Reading side-chain substitutions in a nanobody against lamprey SCO2

The starting design is a 113-residue nanobody that sits with all three CDRs against a loop-rich face of Synthesis of cytochrome C oxidase 2 (SCO2) from lampreys (Petromyzontidae), possibly a single domain of that protein. The structures and binding effects here are all computed, not measured, and could be mistaken.

Target: SLRTRILVTAGIGSAFFGWWVYLRYEKQGLNDHIVGLGGVKFELTDQSGRKVKGHDLLVGRWSLLYFGFTHCPDVCPEEMEKVSGVIHTLDKDTNLPRVQPVFVTIDPQRDDVAAVAQYIKDFHPRLVGLTGSPEQISAISKAYRVYAQPGPRDPTDQEYVVDHSIITYLICPHGAVLEFYNRSVEEADMAEKVRQRLRAHRL

Starting binder: QVQLQESGGGLVQPGGSLRLSCAASGTDIEYRTVGWYRQAPGKERELVASIYFGDRTLYAESVEGRFTISRDNVKNTLYLQMNSLKPEDTAMYYCRDEDYGSWGQGTQVTVSS

Computed backbone of the complex, before any changes:
Amino acid sequence: SLRTRILVTAGIGSAFFGWWVYLRYEKQGLNDHIVGLGGVKFELTDQSGRKVKGHDLLVGRWSLLYFGFTHCPDVCPEEMEKVSGVIHTLDKDTNLPRVQPVFVTIDPQRDDVAAVAQYIKDFHPRLVGLTGSPEQISAISKAYRVYAQPGPRDPTDQEYVVDHSIITYLICPHGAVLEFYNRSVEEADMAEKVRQRLRAHRL
Amino acid sequence: QVQLQESGGGLVQPGGSLRLSCAASGTDIEYRTVGWYRQAPGKERELVASIYFGDRTLYAESVEGRFTISRDNVKNTLYLQMNSLKPEDTAMYYCRDEDYGSWGQGTQVTVSS
């Protein structure tokens, strides 16, 4: 009958509308997940011994932020070389803003100002290296959800490696984390992903 | 919006000196990565000097030892002190806010005997 057809059509339309609303809320929840990461409410010390407030460093510029430590044997040098290569590639395009590379130690006990300064010297000339008190490093690590735990000490020389997250964060000029990249993202792919964000934000 | 205005260019004899100024508005240059570029006729624009967050500096090899980049945070102004000028330093000089990617209008420096 006509009434039955009208009721069925209205039911189908309501189901599609409900599905559409559900998809909108699901996308919003994923975006909120990213919004809760990072921040600019930290104060650390750079490789020159200067106090650096997160706001002054991150707001108004694009940044690539990496958490590591100077006694990391392979992974951190590899990731820092990757970030440096990304920066070099992006710098060739004078139509783009420059991206600020930042290294933050997760091992402040061994990584004082002098150690950080020596470590970052050869990666990229505008790299900012940050250290601080254990409390300060713990606070920024929690804000960026960086896992870090010292491993067992080597019985022959008392050295240790810190197990930690291998994540590079792209921070937009508002100081928010826009994307993050794990170790599997290759240098060329990271450079292109960052380039796309720089172009989209300017437009 | 960041706005940059260069001044201080002119005609100078080889071996002479000039100081370029770049007055900034719309941002506080204390925390910015800022730099000087130059473009000679028929050539591409090239970096001359940069000053980074934390006051580290970088110079092109062709000007190292002769040019000094600095900034005055009270006046919100970037400077380029150019000493021992050579004819090959003749170019239009631009300042740039590297973080935002904005350029000034430029100031001409001509080194001629």
């Amino acid at each position: 009958s006509l009434r039955t057809r009208i009721l069925v059509t209205a039911g189908i339309g309501s189901a599609f509308f409900g599905w559409w609303v559900y998809l909108r809320y699901e996308k919003q929840g994923l975006n909120d997940h990213i919004v809760g990461l990072g921040g600019v409410k930290f104060e650390l010390t750079d490789q020159s011994g200067r106090k650096v407030k997160g706001h002054d460093l991150l707001v108004g510029r694009w940044s690539l932020l990496y958490f590591g430590f100077t006694h990391c044997p392979d992974v951190c040098p590899e990731e820092m070389e990757k970030v440096s290569g990304v920066i070099h590639t992006l710098d060739k395009d004078t139509n783009l803003p420059r991206v600020q590379p930042v290294f933050v130690t997760i091992d402040p006990q061994r990584d004082d100002v002098a150690a950080v300064a020596q470590y970052i010297k050869d990666f990229h000339p505008r790299l900012v290296g940050l250290t601080g008190s254990p409390e300060q490093i713990s606070a920024i690590s929690k804000a960026y959800r960086v896992y870090a735990q010292p491993g067992p000490r080597d019985p022959t020389d008392q050295e240790y490696v810190v197990d930690h997250s291998i994540i590079t964060y792209l921070i937009c000029p508002h100081g928010a984390v826009l994307e993050f990249y794990n170790r599997s993202v290759e240098e060329a792919d990271m450079a292109e992903k960052v380039r796309q964000r720089l172009r989209a934000h300017r437009l | 919006q960041v706005q940059l205005q260069e001044s201080g260019g002119g005609l100078v004899q080889p071996g002479g000196s000039l100081r370029l100024s770049c007055a900034a508005s719309g941002t506080d240059i204390e925390y910015r990565t800022v730099g000087w570029y130059r473009q000679a006729p028929g050539k591409e624009r090239e970096l001359v000097a940069s000053i980074y967050f934390g006051d580290r500096t970088l110079y092109a090899e062709s000007v190292e030892g002769r040019f000094t980049i600095s900034r005055d945070n009270v006046k919100n102004t970037l400077y380029l002190q150019m000493n021992s000028l050579k004819p090959e330093d003749t170019a239009m000089y631009y300042c740039r806010d590297e973080d935002y990617g904005s350029w000034g209008q430029g100031t001409q420096v001509t080194v001629s005997s």

Numbering runs sequentially along each chain, with no antibody scheme. In CDR1, Tyr31 and Arg32 meet the target's Asp56, Gly60 and Arg61. CDR2 stretches from the target's Arg50, past Val52 and Leu57, to the loop at Pro125 to Leu127. CDR3 hydrogen-bonds to the target's backbone at Thr94 and Leu96 and pairs acidic side chains with its Arg61 and Arg98. Each variant is made from the best design so far, which I call the reference, and compared with it.

The first variant puts proline in place of Arg32 in CDR1, where the arginine hydrogen-bonds to the backbone of the target's Gly60. If this substitution is made, the binder is predicted to bind worse, so it is dropped. Proline only grazes the target's Arg61. Contacts shift elsewhere too, with the binder's Arg56 gaining a salt bridge to the target's Asp46 while its Asp55 loses the one to Arg50. Proline cannot donate a hydrogen bond and restricts the backbone, which may disturb how the binder sits.

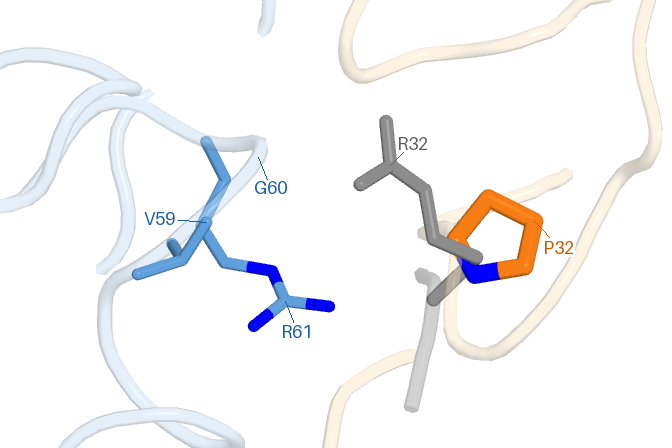
Proline (orange) in place of the binder's Arg32 (gray), with the target's Val59, Gly60 and Arg61 in blue. Throughout, dashed lines are the polar contacts of just the one model drawn; only those that persist from model to model count as bonds in the text.

Next comes aspartate in place of Glu98 in CDR3. The glutamate lies along the target's Arg98, with a salt bridge and a backbone-to-backbone hydrogen bond. Introducing aspartate lowers the predicted affinity, and the glutamate stays. The packing and backbone bond survive, but the salt bridge goes. Aspartate has the same charge and is one methylene shorter, so the likely problem is reach.

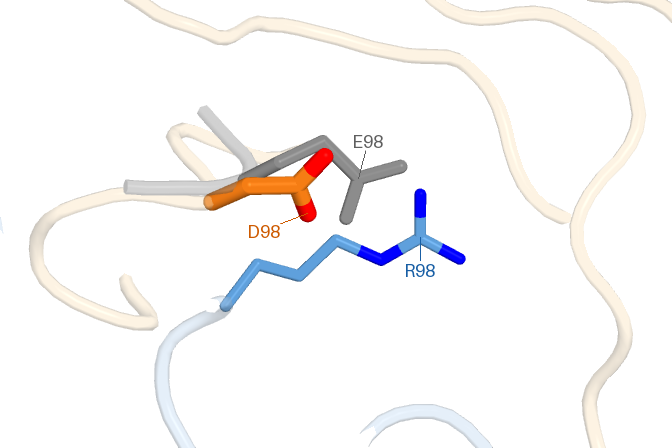
Aspartate in place of the binder's Glu98, beside the target's Arg98.

Also in CDR3, aspartate goes in place of Gly101, which just brushes the target's Pro97. In the model, this variant seems to bind much less strongly than the reference. The aspartate rests against the target's Asn95 and Arg202 and even forms a salt bridge with the latter, so the contacts alone don't explain the result. Perhaps the loop needs glycine's flexibility or small size, and glycine is kept.

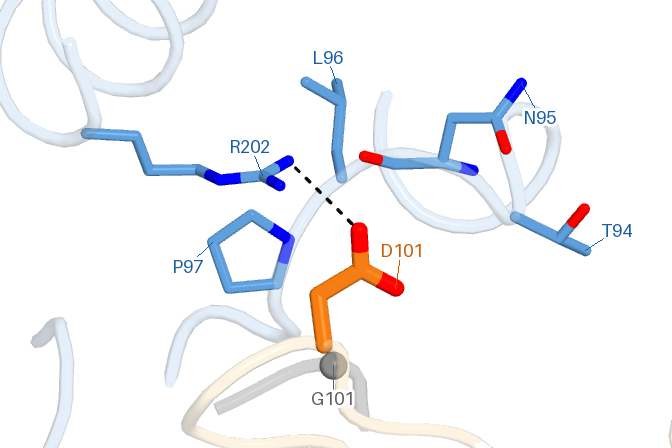
Aspartate in place of the binder's Gly101, with the target's Asn95, Pro97 and Arg202.

Over in CDR2, take tyrosine in place of Asp55, which forms a salt bridge with the target's Arg50. Swapping in tyrosine is expected to leave a weaker binder, so the reference is unchanged. The ring lies against Arg50, and the binder's neighboring Arg56 loses its hydrogen bond to the backbone of the target's Leu127. An aromatic ring can pair well with arginine, but here it apparently cannot make up for the negative charge.

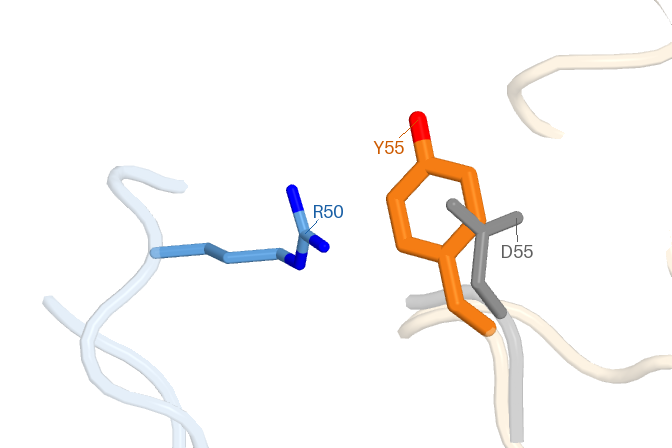
Tyrosine in place of the binder's Asp55, beside the target's Arg50.

Now consider glutamate in place of Asp99 in CDR3, where the aspartate sits against the target's Arg61 in a salt bridge. The takeaway is that predicted binding deteriorates sharply, and aspartate stays. The modelled pose is too uncertain to read contacts from. Since the charge is unchanged, the extra length is the natural suspect.

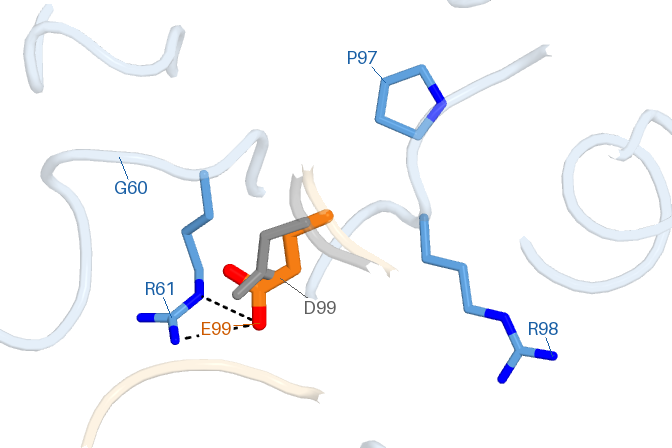
Glutamate in place of the binder's Asp99, with the target's Gly60, Arg61, Pro97 and Arg98.

The next substitution is phenylalanine in place of Tyr31 in CDR1. The tyrosine leans on the target's Asp56, and its backbone hydrogen-bonds to the target's Arg61. Phenylalanine here: essentially no change in predicted binding, so the reference keeps tyrosine. Both interactions persist, which suggests that the hydroxyl contributes little.

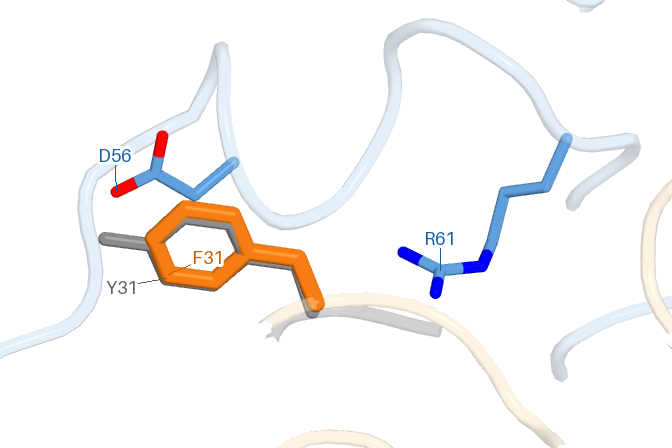
Phenylalanine in place of the binder's Tyr31, with the target's Asp56 and Arg61.

In CDR2, phenylalanine goes in place of Tyr52, whose ring rests on the target's Pro125 and Arg126. With this substitution made, the binder is predicted to bind better, and the variant becomes the reference. Phenylalanine touches the same residues, so no new contact accounts for the gain. Plausibly this spot prefers a nonpolar side chain, since a hydroxyl that gives up water without finding a good partner carries a cost.

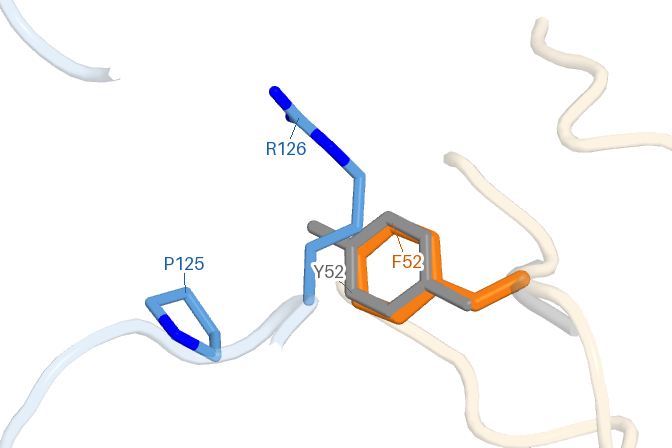
Phenylalanine in place of the binder's Tyr52, with the target's Pro125 and Arg126.

One position along is isoleucine in place of Phe53. In the current reference, that ring nestles against the target's Val52 in a strand and Asp56 and Leu57 in a helix. Introducing isoleucine greatly lowers the computed affinity, and it is discarded. It leaves those partners for the target's Gln100 and Val128, and the binder's Arg56 loses its bond to the target's Leu127 backbone. Being hydrophobic is apparently not enough, as a shorter, beta-branched side chain cannot cover the same surface as the ring.

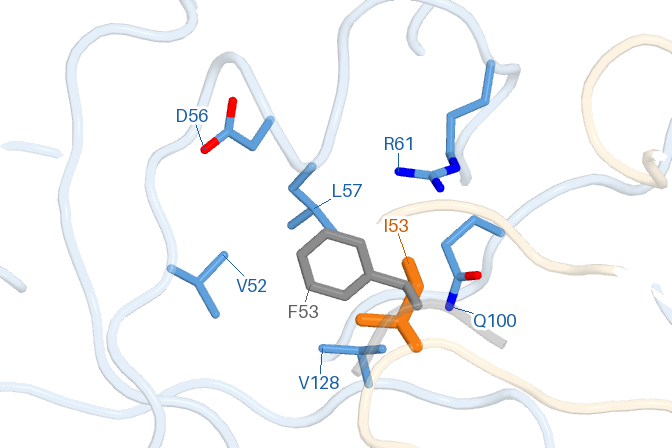
Isoleucine in place of the binder's Phe53, with the target's Val52, Asp56, Leu57, Gln100 and Val128.

Glutamate in place of Asp99 comes up again, now with Phe52 in the binder and the aspartate still paired with the target's Arg61. The variant seems, by prediction, to bind far less strongly than the reference, so aspartate remains. This time the pose is readable, and glutamate keeps both the packing and the salt bridge. The contacts therefore don't explain the loss, though fitting a longer side chain into the same pairing might strain the loop.

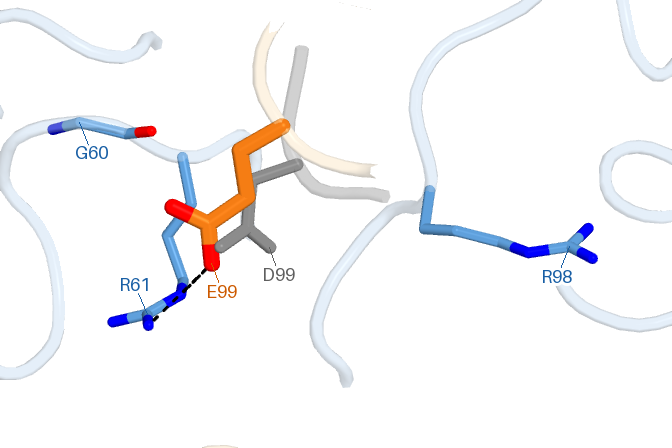
Glutamate in place of the binder's Asp99, with the target's Gly60, Arg61 and Arg98.

Then there is leucine in place of Phe53, the CDR2 ring that covers the target's Val52, Asp56 and Leu57. Swapping in leucine should, according to the model, leave a weaker binder, and it is not kept. Like isoleucine, it contacts the target's Gln100 and Val128 instead, though the penalty is smaller. Leucine branches at the same carbon as phenylalanine and may be the closer mimic, but it still lacks the ring's reach and flat face.

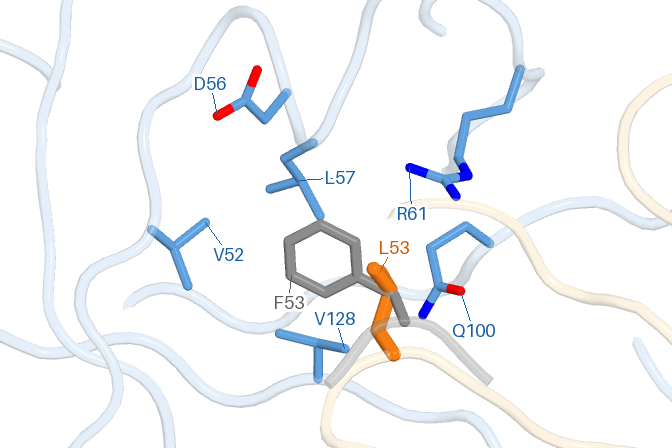
Leucine in place of the binder's Phe53, with the target's Val52, Asp56, Leu57, Gln100 and Val128.

Another CDR2 variant has tyrosine in place of Arg56, which hydrogen-bonds to the target's backbone at Pro125, Arg126 and Leu127. The upshot is that predicted binding deteriorates badly, so arginine stays. No reliable pose emerges, which leaves the reason an inference. Arginine's guanidinium group can donate hydrogen bonds to neighboring backbone carbonyls at once, something a tyrosine hydroxyl is unlikely to reproduce.

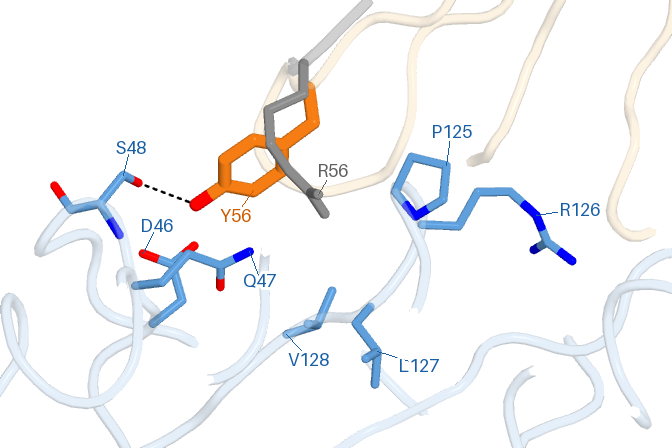
Tyrosine in place of the binder's Arg56, with the target's Asp46, Pro125, Arg126 and Leu127.

Next is glutamate in place of Phe53, again replacing the ring against the target's Val52, Asp56 and Leu57. Glutamate here: a much worse binder in the prediction, and phenylalanine is retained. The new side chain forms a salt bridge with the target's Arg61 and touches Val128, but it also comes close to the like-charged Asp46. Repulsion probably adds to the cost of losing the ring's packing.

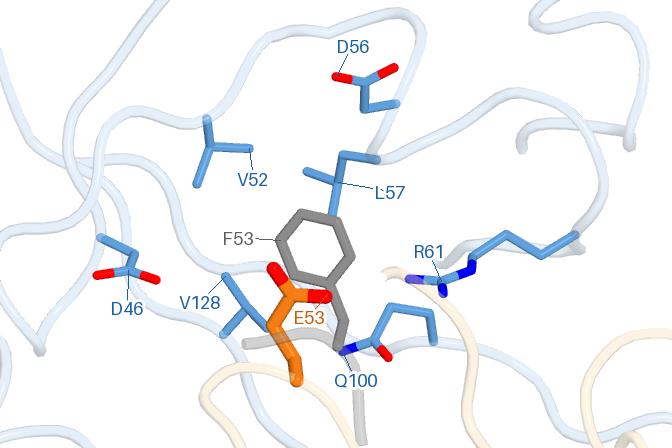
Glutamate in place of the binder's Phe53, with the target's Asp46, Val52, Leu57, Arg61 and Val128.

Back in CDR3, arginine goes in place of Tyr100, whose backbone hydrogen-bonds to the target's Arg202. If this change is made, the binder is expected to bind better, and it is carried forward with Phe52 as the new reference. The arginine only skims the target's Gly60 and Pro97, while the binder's Arg32 gains a hydrogen bond to the backbone of the target's Val59. Such light contact hardly explains the gain. The benefit may be indirect, with a flexible, water-friendly side chain letting the loops settle.

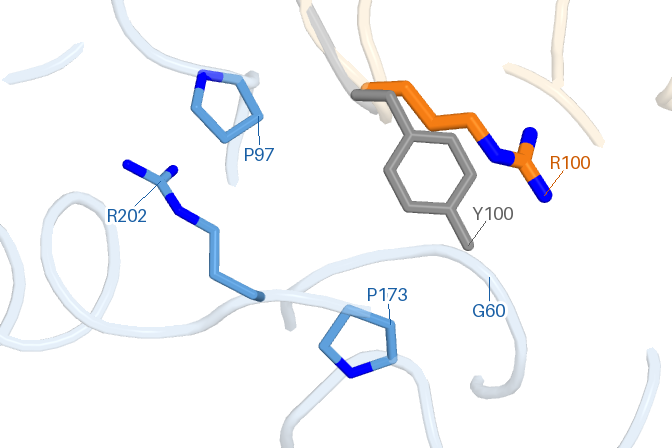
Arginine in place of the binder's Tyr100, with the target's Gly60, Pro97, Pro173 and Arg202.

The following variant puts phenylalanine in place of that Arg100, which lightly touches the target's Gly60 and Pro97. Introducing phenylalanine reduces the modelled affinity, so arginine stays. The ring finds the target's Leu203, but that hydrophobic contact is evidently not enough. Both aromatics trail arginine here, which fits a preference for something flexible and polar without showing whether the charge matters.

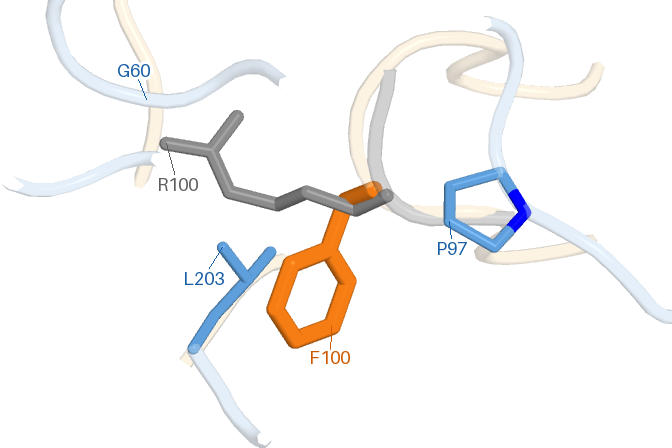
Phenylalanine in place of the binder's Arg100, with the target's Gly60, Pro97 and Leu203.

Tyrosine in place of Asp55 returns on the updated reference, where the aspartate still pairs with the target's Arg50. The prediction suggests that this variant binds less strongly than the reference, and it is set aside. The ring again lies against Arg50, and now the binder's Gly54 also loses its backbone hydrogen bond to that residue. The lost salt bridge is common to both attempts, making it the likeliest cause.

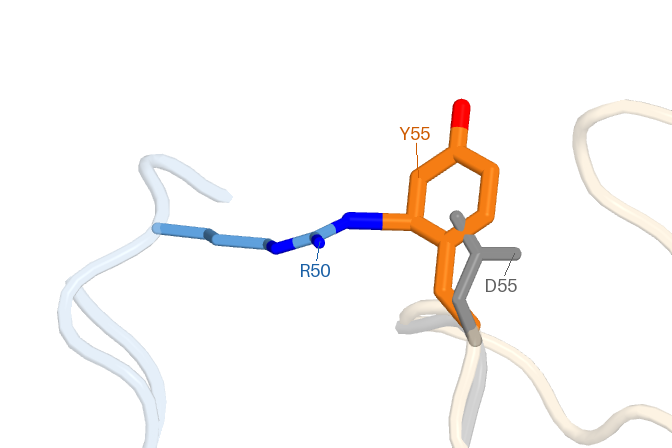
Tyrosine in place of the binder's Asp55, with the target's Arg50.

In CDR1, histidine goes in place of Thr33, which has only glancing contact with the target's Arg61, Gln100 and Arg126. Swapping in histidine is predicted to leave an about equally good binder, and the reference keeps threonine. Histidine presses against the target's Arg98 and Arg126, while the binder's Phe53 loses touch with the target's Asp56. The gain and loss may simply cancel.

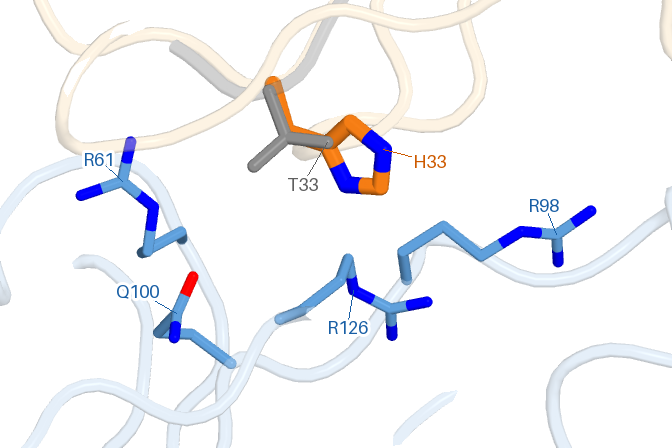
Histidine in place of the binder's Thr33, with the target's Arg61, Arg98, Gln100 and Arg126.

Now take leucine in place of Phe52, the CDR2 ring lying on the target's Pro125 and Arg126. The takeaway is that computed binding holds roughly steady, so phenylalanine remains. Leucine keeps the contact with Arg126 but not with Pro125. That suggests a sizable nonpolar side chain is enough here, and that neither the ring nor the proline contact is essential.

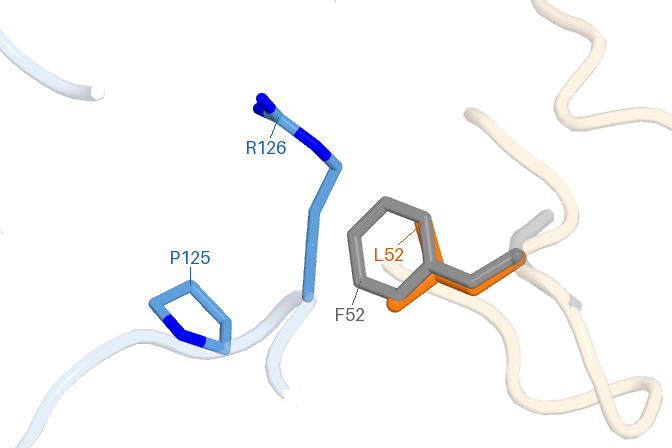
Leucine in place of the binder's Phe52, with the target's Pro125 and Arg126.

Threonine in place of Phe52 replaces the same ring against the target's Pro125 and Arg126. Threonine here: a worse predicted binder, which is not adopted. It touches only Arg126, just as leucine does, so the contacts don't separate them. Threonine is smaller and, like the original tyrosine, carries a hydroxyl, so it probably offers a poorer nonpolar surface.

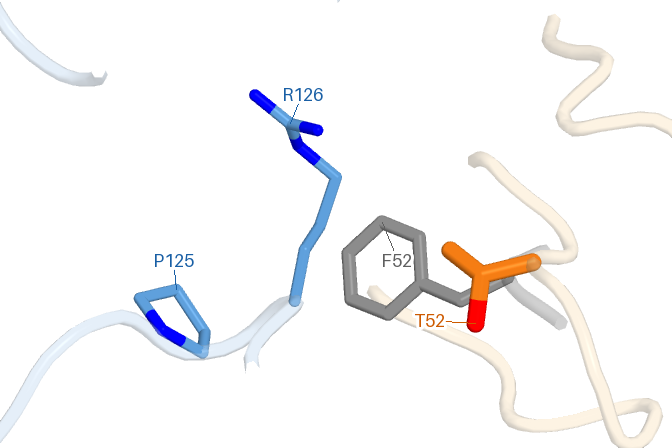
Threonine in place of the binder's Phe52, with the target's Pro125 and Arg126.

The best design overall has phenylalanine in place of Tyr52 and arginine in place of Tyr100. It is predicted to bind far better than the starting design, with a confidently modelled interface.

Final binder: QVQLQESGGGLVQPGGSLRLSCAASGTDIEYRTVGWYRQAPGKERELVASIFFGDRTLYAESVEGRFTISRDNVKNTLYLQMNSLKPEDTAMYYCRDEDRGSWGQGTQVTVSS

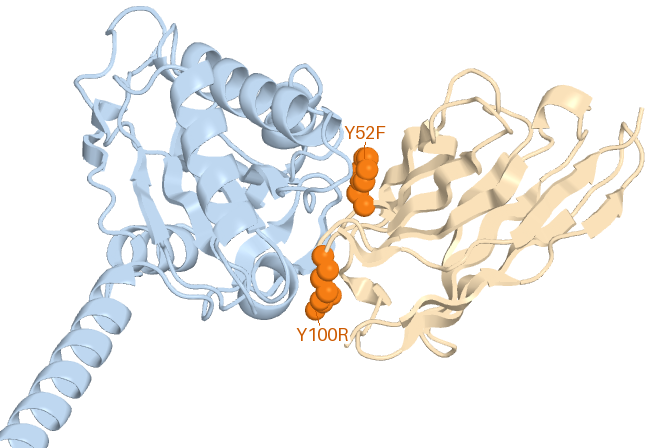
The final complex, with the target in pale blue, the binder in pale orange and the changed side chains, Phe52 and Arg100, as orange spheres.

So what does this target want? The predictions favor a binder that meets its arginines with acids of the appropriate length: Asp55 for the target's Arg50, Glu98 for its Arg98 and Asp99 for its Arg61. They also favor arginines that hydrogen-bond to its exposed backbone, with the binder's Arg56 at Pro125 to Leu127 and its Arg32 at Val59 and Gly60. The binder's Arg96 does similar work, and its framework Tyr37 bonds to the target's Arg98 in the final model, though neither was varied.

For packing, the predictions favor phenylalanine at binder position 53, over the target's Val52 and Leu57, and phenylalanine or leucine at 52, against its Arg126. Arginine is preferred to either aromatic tried at binder position 100, while 31 tolerates phenylalanine and 33 tolerates histidine.

In the binder, the predictions argue against proline at 32, a hydroxyl-bearing side chain at 52, aliphatic or acidic replacements at 53, tyrosine at 55 or 56, exchanging aspartate and glutamate at 98 or 99, and aspartate in place of Gly101, even where the change brings a new salt bridge.